Editing a minibinder against Urechis hemoglobin F-I

Near the N-terminus of hemoglobin F-I from Urechis, a helix presents a strip of mostly polar and charged side chains that ends in a greasy phenylalanine and leucine. An 88-residue helical minibinder is modelled covering this surface. All structures and binding effects described here are computed, not measured.

The target sequence is: MGLTTAQIKAIQDHWFLNIKGCLQAAADSIFFKYLTAYPGDLAFFHKFSSVPLYGLRSNPAYKAQTLTVINYLDKVVDALGGNAGALMKAKVPSHDAMGITPKHFGQLLKLVGGVFQEEFSADPTTVAAWGDAAGVLVAAMK

The starting binder is: SNAERIEEIKEALKNPEEIPDDELSSMIRFVINRIKDLEIKKKLKQKYKELLKKSGEEKLRDGIELARELLEVYKEDKEENGGDDDDQ

Backbone model:
Amino acid sequence: MGLTTAQIKAIQDHWFLNIKGCLQAAADSIFFKYLTAYPGDLAFFHKFSSVPLYGLRSNPAYKAQTLTVINYLDKVVDALGGNAGALMKAKVPSHDAMGITPKHFGQLLKLVGGVFQEEFSADPTTVAAWGDAAGVLVAAMK
Amino acid sequence: SNAERIEEIKEALKNPEEIPDDELSSMIRFVINRIKDLEIKKKLKQKYKELLKKSGEEKLRDGIELARELLEVYKEDKEENGGDDDDQ
């Protein structure tokens, strides 16, 4: 169950035009949406696990972590239709050591389309493509 | 590497009518992303955004022209900003 060339183009065009120049802001919004939906998962992030949700977006450790994640996702987006699955699979060992599973990755990735629709000008085609991409990318991790 | 991809793009542009639309888009995005001068990059992103509003033969023709312009801009940007290629 791969992505179609049209889905990949939609994701990559939107990313190129709207996300690539705003990586920090996009990362912060995605992670904030995720941690608001799954507040128990804040415990995974020891450097800011004691920070209340309302303080996260101004917290330097939070911002450094979200930027690190989206810089990797940037590589994954560039590799859609190629080795994006291998890039996702490569993150399994380090995250498994933290107790972070492919299910957690899926929970985060399923929120991306909505964040992009609400805050970063994604159209419905791009949002739907991200929904499918979340499934494809998580499947590569299992 | 960046250099290998640039040569592939140059080769593909010898027969530009054979390039699928999604491949041409990928080539354009690849080159723009590797422009270091931020004001030039911003202008080229806007050109690509305007290209996406077009269709048919106009889009193909203008897309090919943009890709060729990008190769020239990339060469000048690399010379002025000391670009390094990806390690291989």

At the outset, the binder's second helix supplies Arg29, which hydrogen-bonds to target Gln12, forms a salt bridge with target Asp13 and rests against target Phe16. Binder Ile32 and Asn33 also meet that ring, as do Lys45 and Tyr48 from the third helix. Each candidate is compared with the working design, meaning the best so far, and its edits are dropped unless it takes over.

What happens with K45N+Y48F? The pair is predicted to weaken binding sharply. Binder Tyr48 hydrogen-bonds to target Asp13, and phenylalanine lacks the hydroxyl for that bond, while asparagine has less reach than Lys45 toward target Phe16. Either loss could matter, but the candidate has no reliable bound structure to inspect.

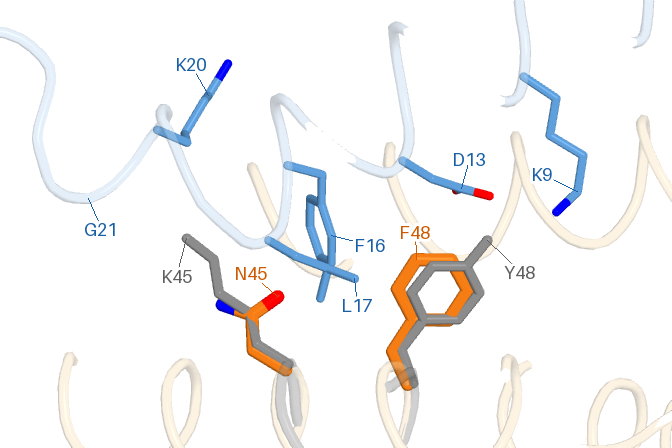
Y48F+K45N overlaid on the earlier pose near target Asp13, Phe16 and Leu17, with old side chains gray, new ones orange and target residues blue. These views use one predicted model apiece and draw its polar contacts as dashes; the text goes by what most predictions agree on, which may be fewer bonds.

How does I32V+N33F fare? It too is predicted to weaken binding greatly, and its placement is uncertain. Both original side chains lie against target Phe16. Valine trims one and phenylalanine enlarges the other, which may spoil the fit around the ring.

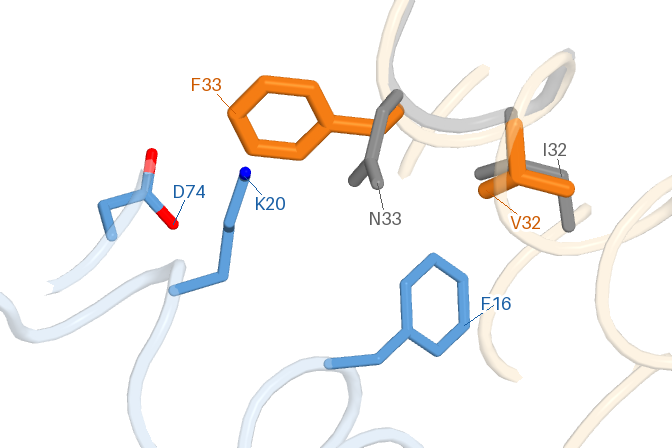
I32V+N33F superimposed on the earlier pose beside target Phe16 and Lys20.

What about N33W+K49M? Much weaker binding is predicted, with no dependable pose. Tryptophan may be too bulky for the spot binder Asn33 occupies beside target Phe16. Methionine also replaces Lys49, the binder's contact with target Leu17, so the blame cannot be assigned.

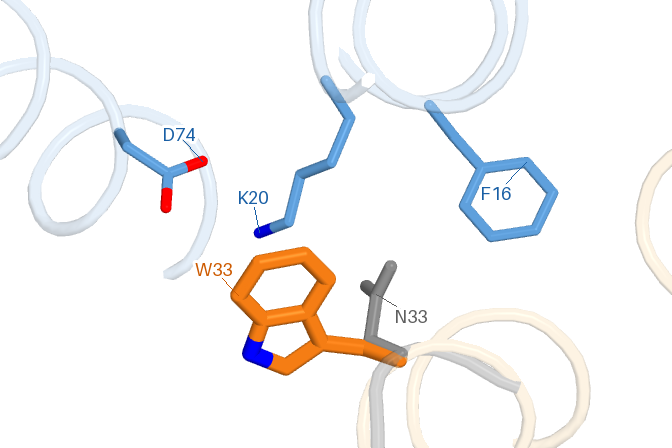
N33W laid onto the earlier pose near target Phe16, Lys20 and Asp74.

Does D22Y+K54F make a difference? It is predicted to strengthen binding, and becomes the working design. On the binder's second helix, Tyr22 leans on target Thr5 as the aspartate did, perhaps offering a broader surface. Binder position 54 sits in a loop, without lasting target contact before or after. Elsewhere, binder Lys45 gains a hydrogen bond to the backbone of target Phe16. Neither edit can claim the gain alone.

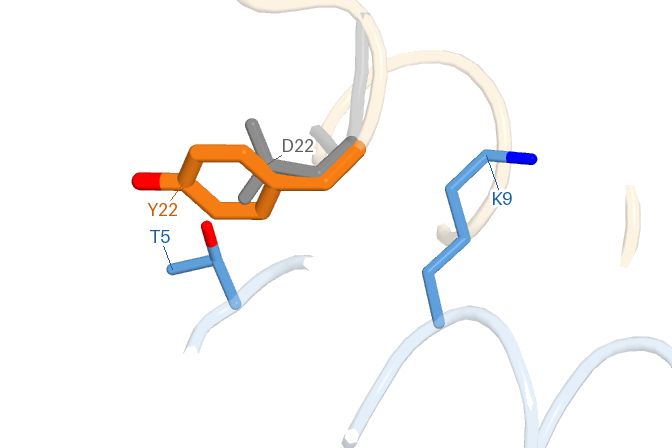
D22Y beside target Thr5 and Lys9.

Where does N15R+S26I lead? This candidate is predicted to weaken binding. Neither binder position 15, in a loop, nor 26, on the second helix, holds a steady target contact with either side chain. The hydrogen bond from binder Lys45 to the target backbone disappears, suggesting an indirect effect.

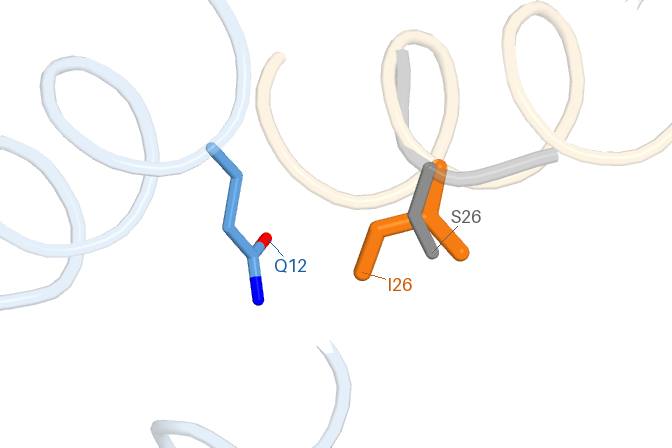
S26I near target Gln12.

What does Y22I+L52F do? It is predicted to weaken binding severely. Binder Ile22 keeps the contact with target Thr5 and adds target Ile8, while Phe52, on the third helix, lies against target Asp13 as leucine did. Binder Lys45 again loses its hydrogen bond, but the contacts hardly explain so large a drop.

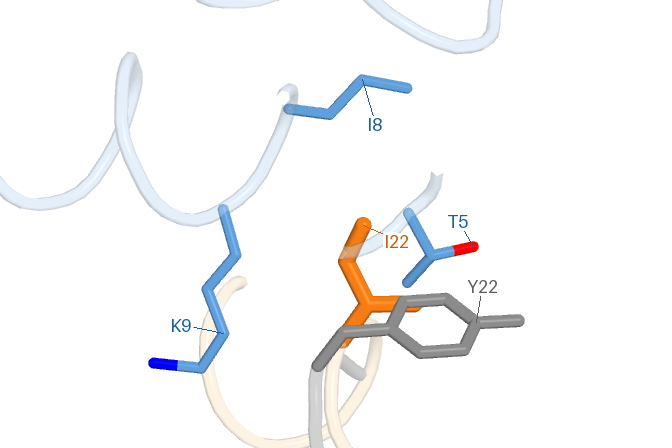
Y22I with target Thr5, Ile8 and Lys9.

How about S25L+K59D? The prediction is far weaker binding, without a settled pose. Lys59, on the binder's fourth helix, sits near the similarly charged target Lys9, so aspartate looks attractive on paper. However, binder Ser25 only grazes target Lys9 and Asp13, and a larger, greasy leucine may fit poorly beside those charges.

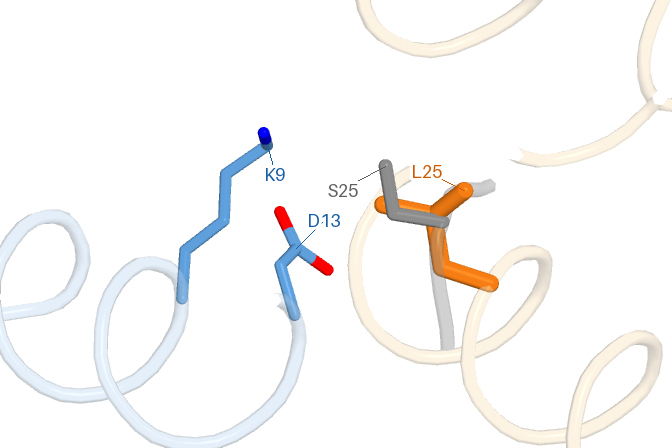
S25L next to target Lys9 and Asp13.

What comes of K45E+Y48F? These edits are predicted to weaken binding heavily, and no trustworthy complex emerges. The binder again gives up the hydroxyl that bonds to target Asp13. In addition, a charged glutamate cannot replace Lys45 as a hydrogen-bond donor to the backbone of target Phe16.

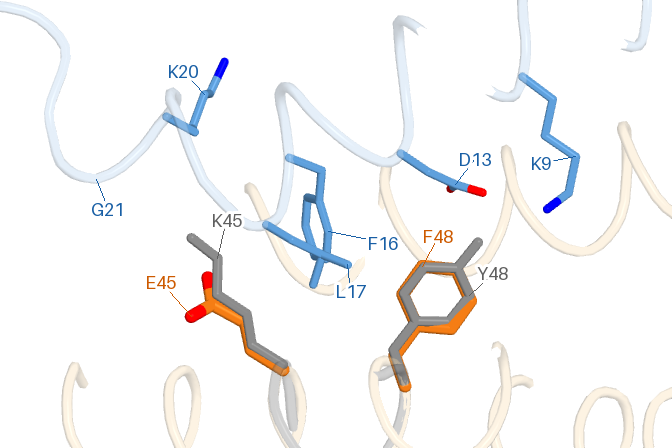
K45E+Y48F overlaid on the earlier pose by target Asp13, Phe16 and Leu17.

Does D21S+I32L change the picture? It is predicted to weaken binding greatly, leaving the pose unresolved. Serine removes a negative charge from the binder's second helix, where Asp21 brushes target Lys9. Leucine matches Ile32 in size but branches differently, which could alter the fit against target Phe16.

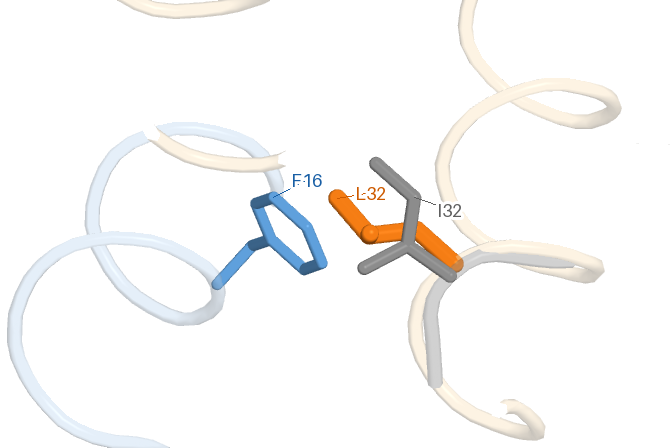
I32L superimposed on the earlier pose beside target Phe16.

And I32L+K45Y? Here too, binding is predicted to weaken sharply, with no clear docking arrangement. Both binder positions border target Phe16. Reshaping one while replacing the flexible lysine with a stiff ring may disturb both the packing and the backbone hydrogen bond.

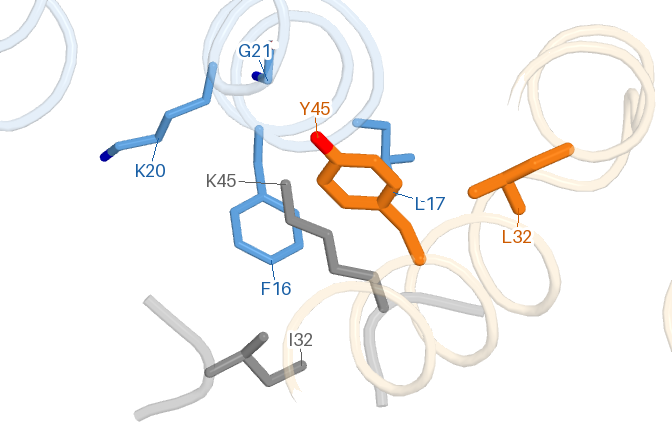
I32L+K45Y near target Phe16, Leu17 and Lys20.

What is the effect of D21I+K45R? A large loss of binding is predicted, and the binder cannot be placed reliably. Isoleucine removes the acid near target Lys9. Arginine keeps the charge of binder Lys45, though its broad tip may suit the backbone of target Phe16 less well.

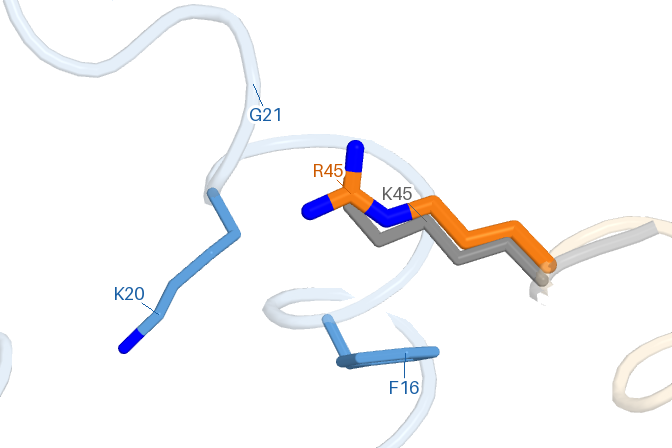
K45R with target Phe16, Lys20 and Gly21.

How does Y22H+S25N turn out? It is predicted to weaken binding by a wide margin. Histidine offers target Thr5 a smaller, more polar ring, and asparagine needs more room than serine near target Lys9 and Asp13. Without a credible pose, both explanations are tentative.

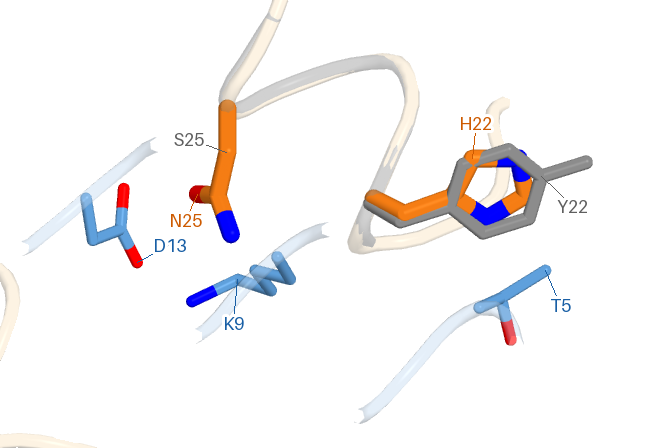
Y22H+S25N laid onto the earlier pose near target Thr5, Lys9 and Asp13.

What follows from Y22I+K45F? Predicted binding weakens drastically, and the bound geometry is unclear. The binder loses its ring at target Thr5, and its new Phe45 cannot hydrogen-bond to the backbone of target Phe16. Any prospect of ring stacking apparently fails to compensate.

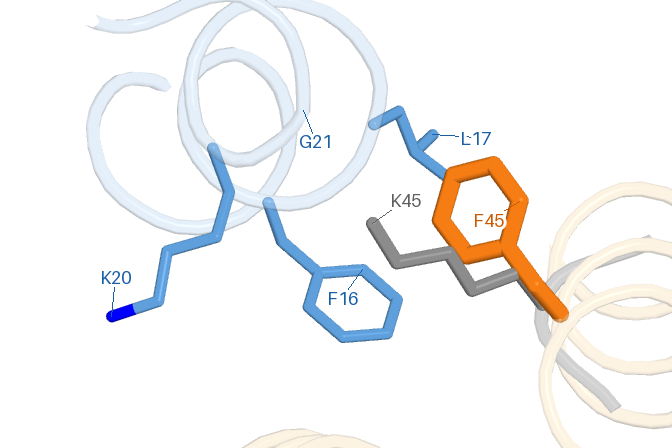
K45F overlaid on the earlier pose beside target Phe16 and Leu17.

What if the edits are Y22D+L44Y? They are predicted to weaken binding steeply, with no convincing pose. Restoring aspartate opposite target Thr5 may undo the earlier gain. Leu44, on the binder's third helix, makes no sustained target contact, so tyrosine there might instead disturb the binder's own packing.

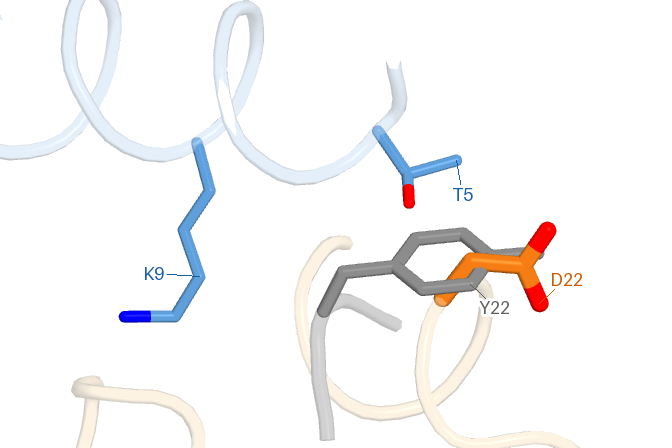
Y22D superimposed on the earlier pose near target Thr5 and Lys9.

How does the binder take D21E+R29P? Binding is predicted to weaken greatly, and no firm placement results. Glutamate keeps the charge near target Lys9, but proline cannot reproduce the reach of binder Arg29 to target Gln12, Asp13 and Phe16. It also tends to break helices, making it the likelier cause.

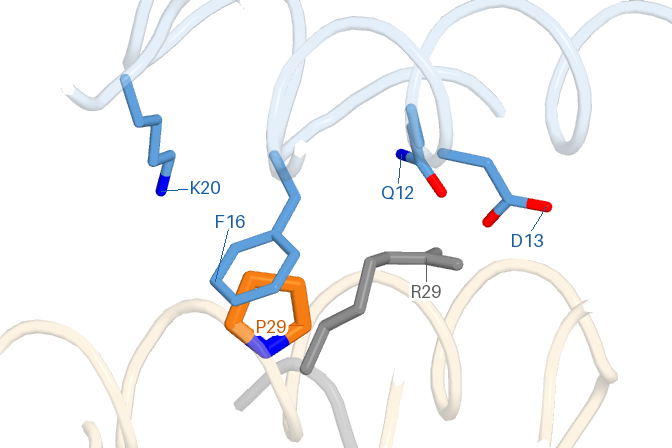
R29P facing target Gln12, Asp13 and Phe16.

What does R29E+L52A bring? This pair is predicted to weaken binding severely, leaving the complex ill-defined. Glutamate puts a negative charge where binder Arg29 paired with target Asp13, probably turning attraction into repulsion. Alanine also shortens the side chain that rested on that same aspartate.

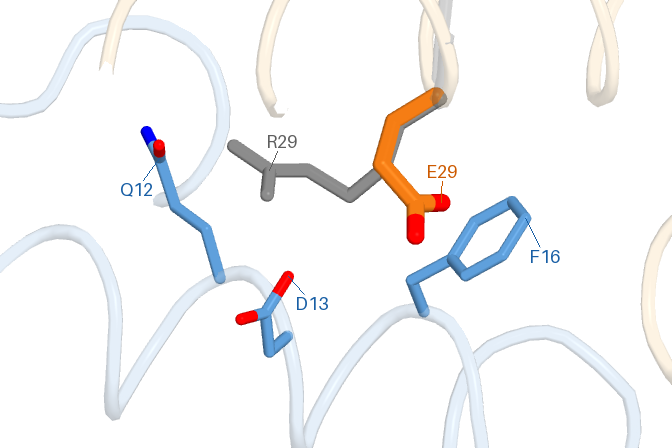
R29E laid onto the earlier pose by target Gln12, Asp13 and Phe16.

What happens with P20S+N33S? It is predicted to strengthen binding greatly, and takes over as the working design. Binder Ser33 only skims target Phe16, where asparagine pressed against it, and loop position 20 still has no steady target contact. The new contacts appear at target Lys9, which gains a salt bridge and packing from binder Asp21, plus packing from Tyr22. Removing proline may free those neighbours, or the smaller residue at 33 may let the helix settle differently.

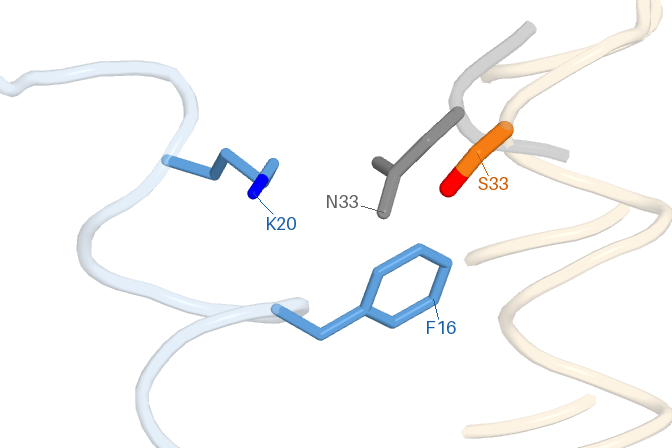
N33S beside target Phe16 and Lys20.

Does E4A+K78R shift anything? It is predicted to leave binding about the same, so the working design stands. These positions, on the binder's first and fourth helices, have no persistent target contact before or after.

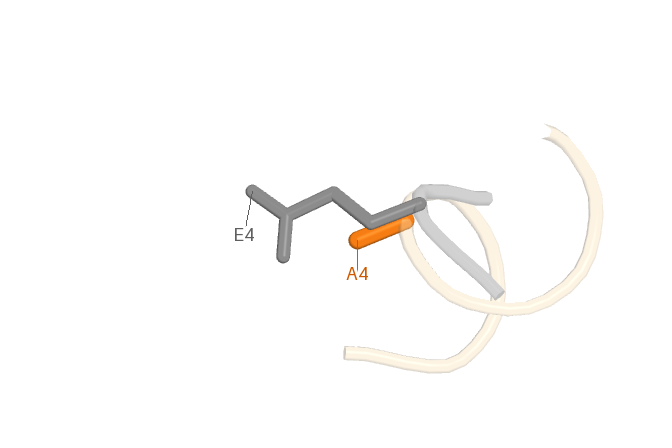
E4A, with no target residue close enough to draw.

How does E4A+S26I fare? The combination is predicted to strengthen binding, and both edits are kept. Binder Ala4 stays out of the interface, Ile26 makes a glancing contact with target Gln12 that serine lacked, and Tyr48 now reaches target Leu17. The neutral result for E4A+K78R points toward S26I without isolating it. Since S26I also appeared in a losing candidate, any benefit may depend on its partner edit or on P20S+N33S being present.

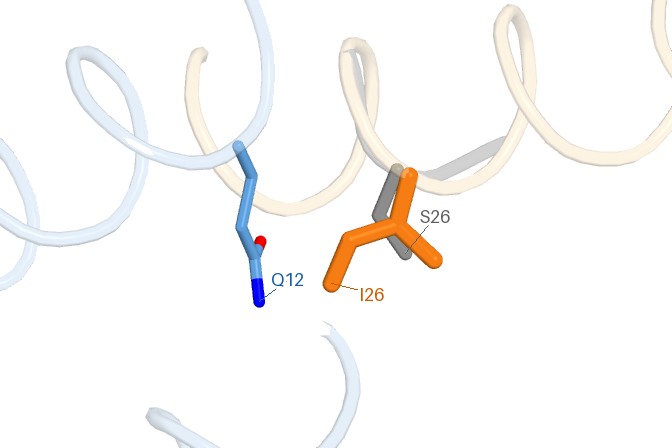
S26I alongside target Gln12.

That candidate is the best overall. It carries E4A+P20S+D22Y+S26I+N33S+K54F, has a confidently modelled interface, and is predicted to bind far more strongly than the starting binder.

Its sequence is: SNAARIEEIKEALKNPEEISDYELSIMIRFVISRIKDLEIKKKLKQKYKELLKFSGEEKLRDGIELARELLEVYKEDKEENGGDDDDQ

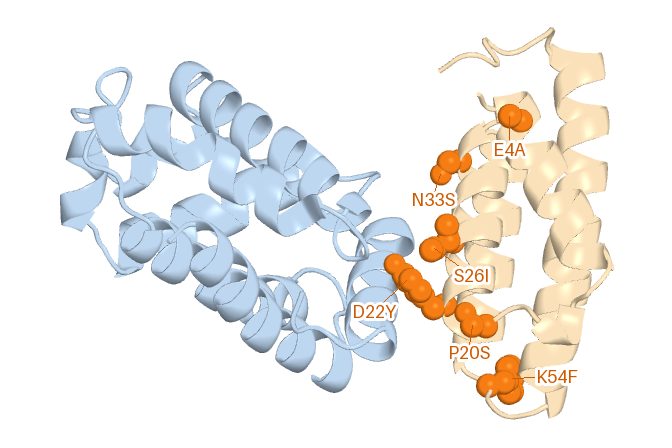
The final complex, with the target pale blue, the binder pale orange and side chains that differ from the start as orange spheres.

What, then, does this target want? At the start of its helix, the predictions favor an acid at binder position 21 to pair with target Lys9, tyrosine at 22 to cover target Thr5, Ile8 and Lys9, and a small serine at 25. In the middle, they favor binder Arg29 and Tyr48 as polar partners for target Asp13, with Leu52 alongside and the arginine also bonding to target Gln12. Around target Phe16 and Leu17, they favor binder Ile32, the long lysines at 45 and 49, and a small residue at 33.

Candidates with large rings at binder position 33, phenylalanine at 48, or replacements for Arg29, Ile32 or Lys45 are all predicted to bind much more weakly. Because the edits come in pairs, these warnings remain inferences, but the predictions favor preserving those central contacts and adjusting the residues around them.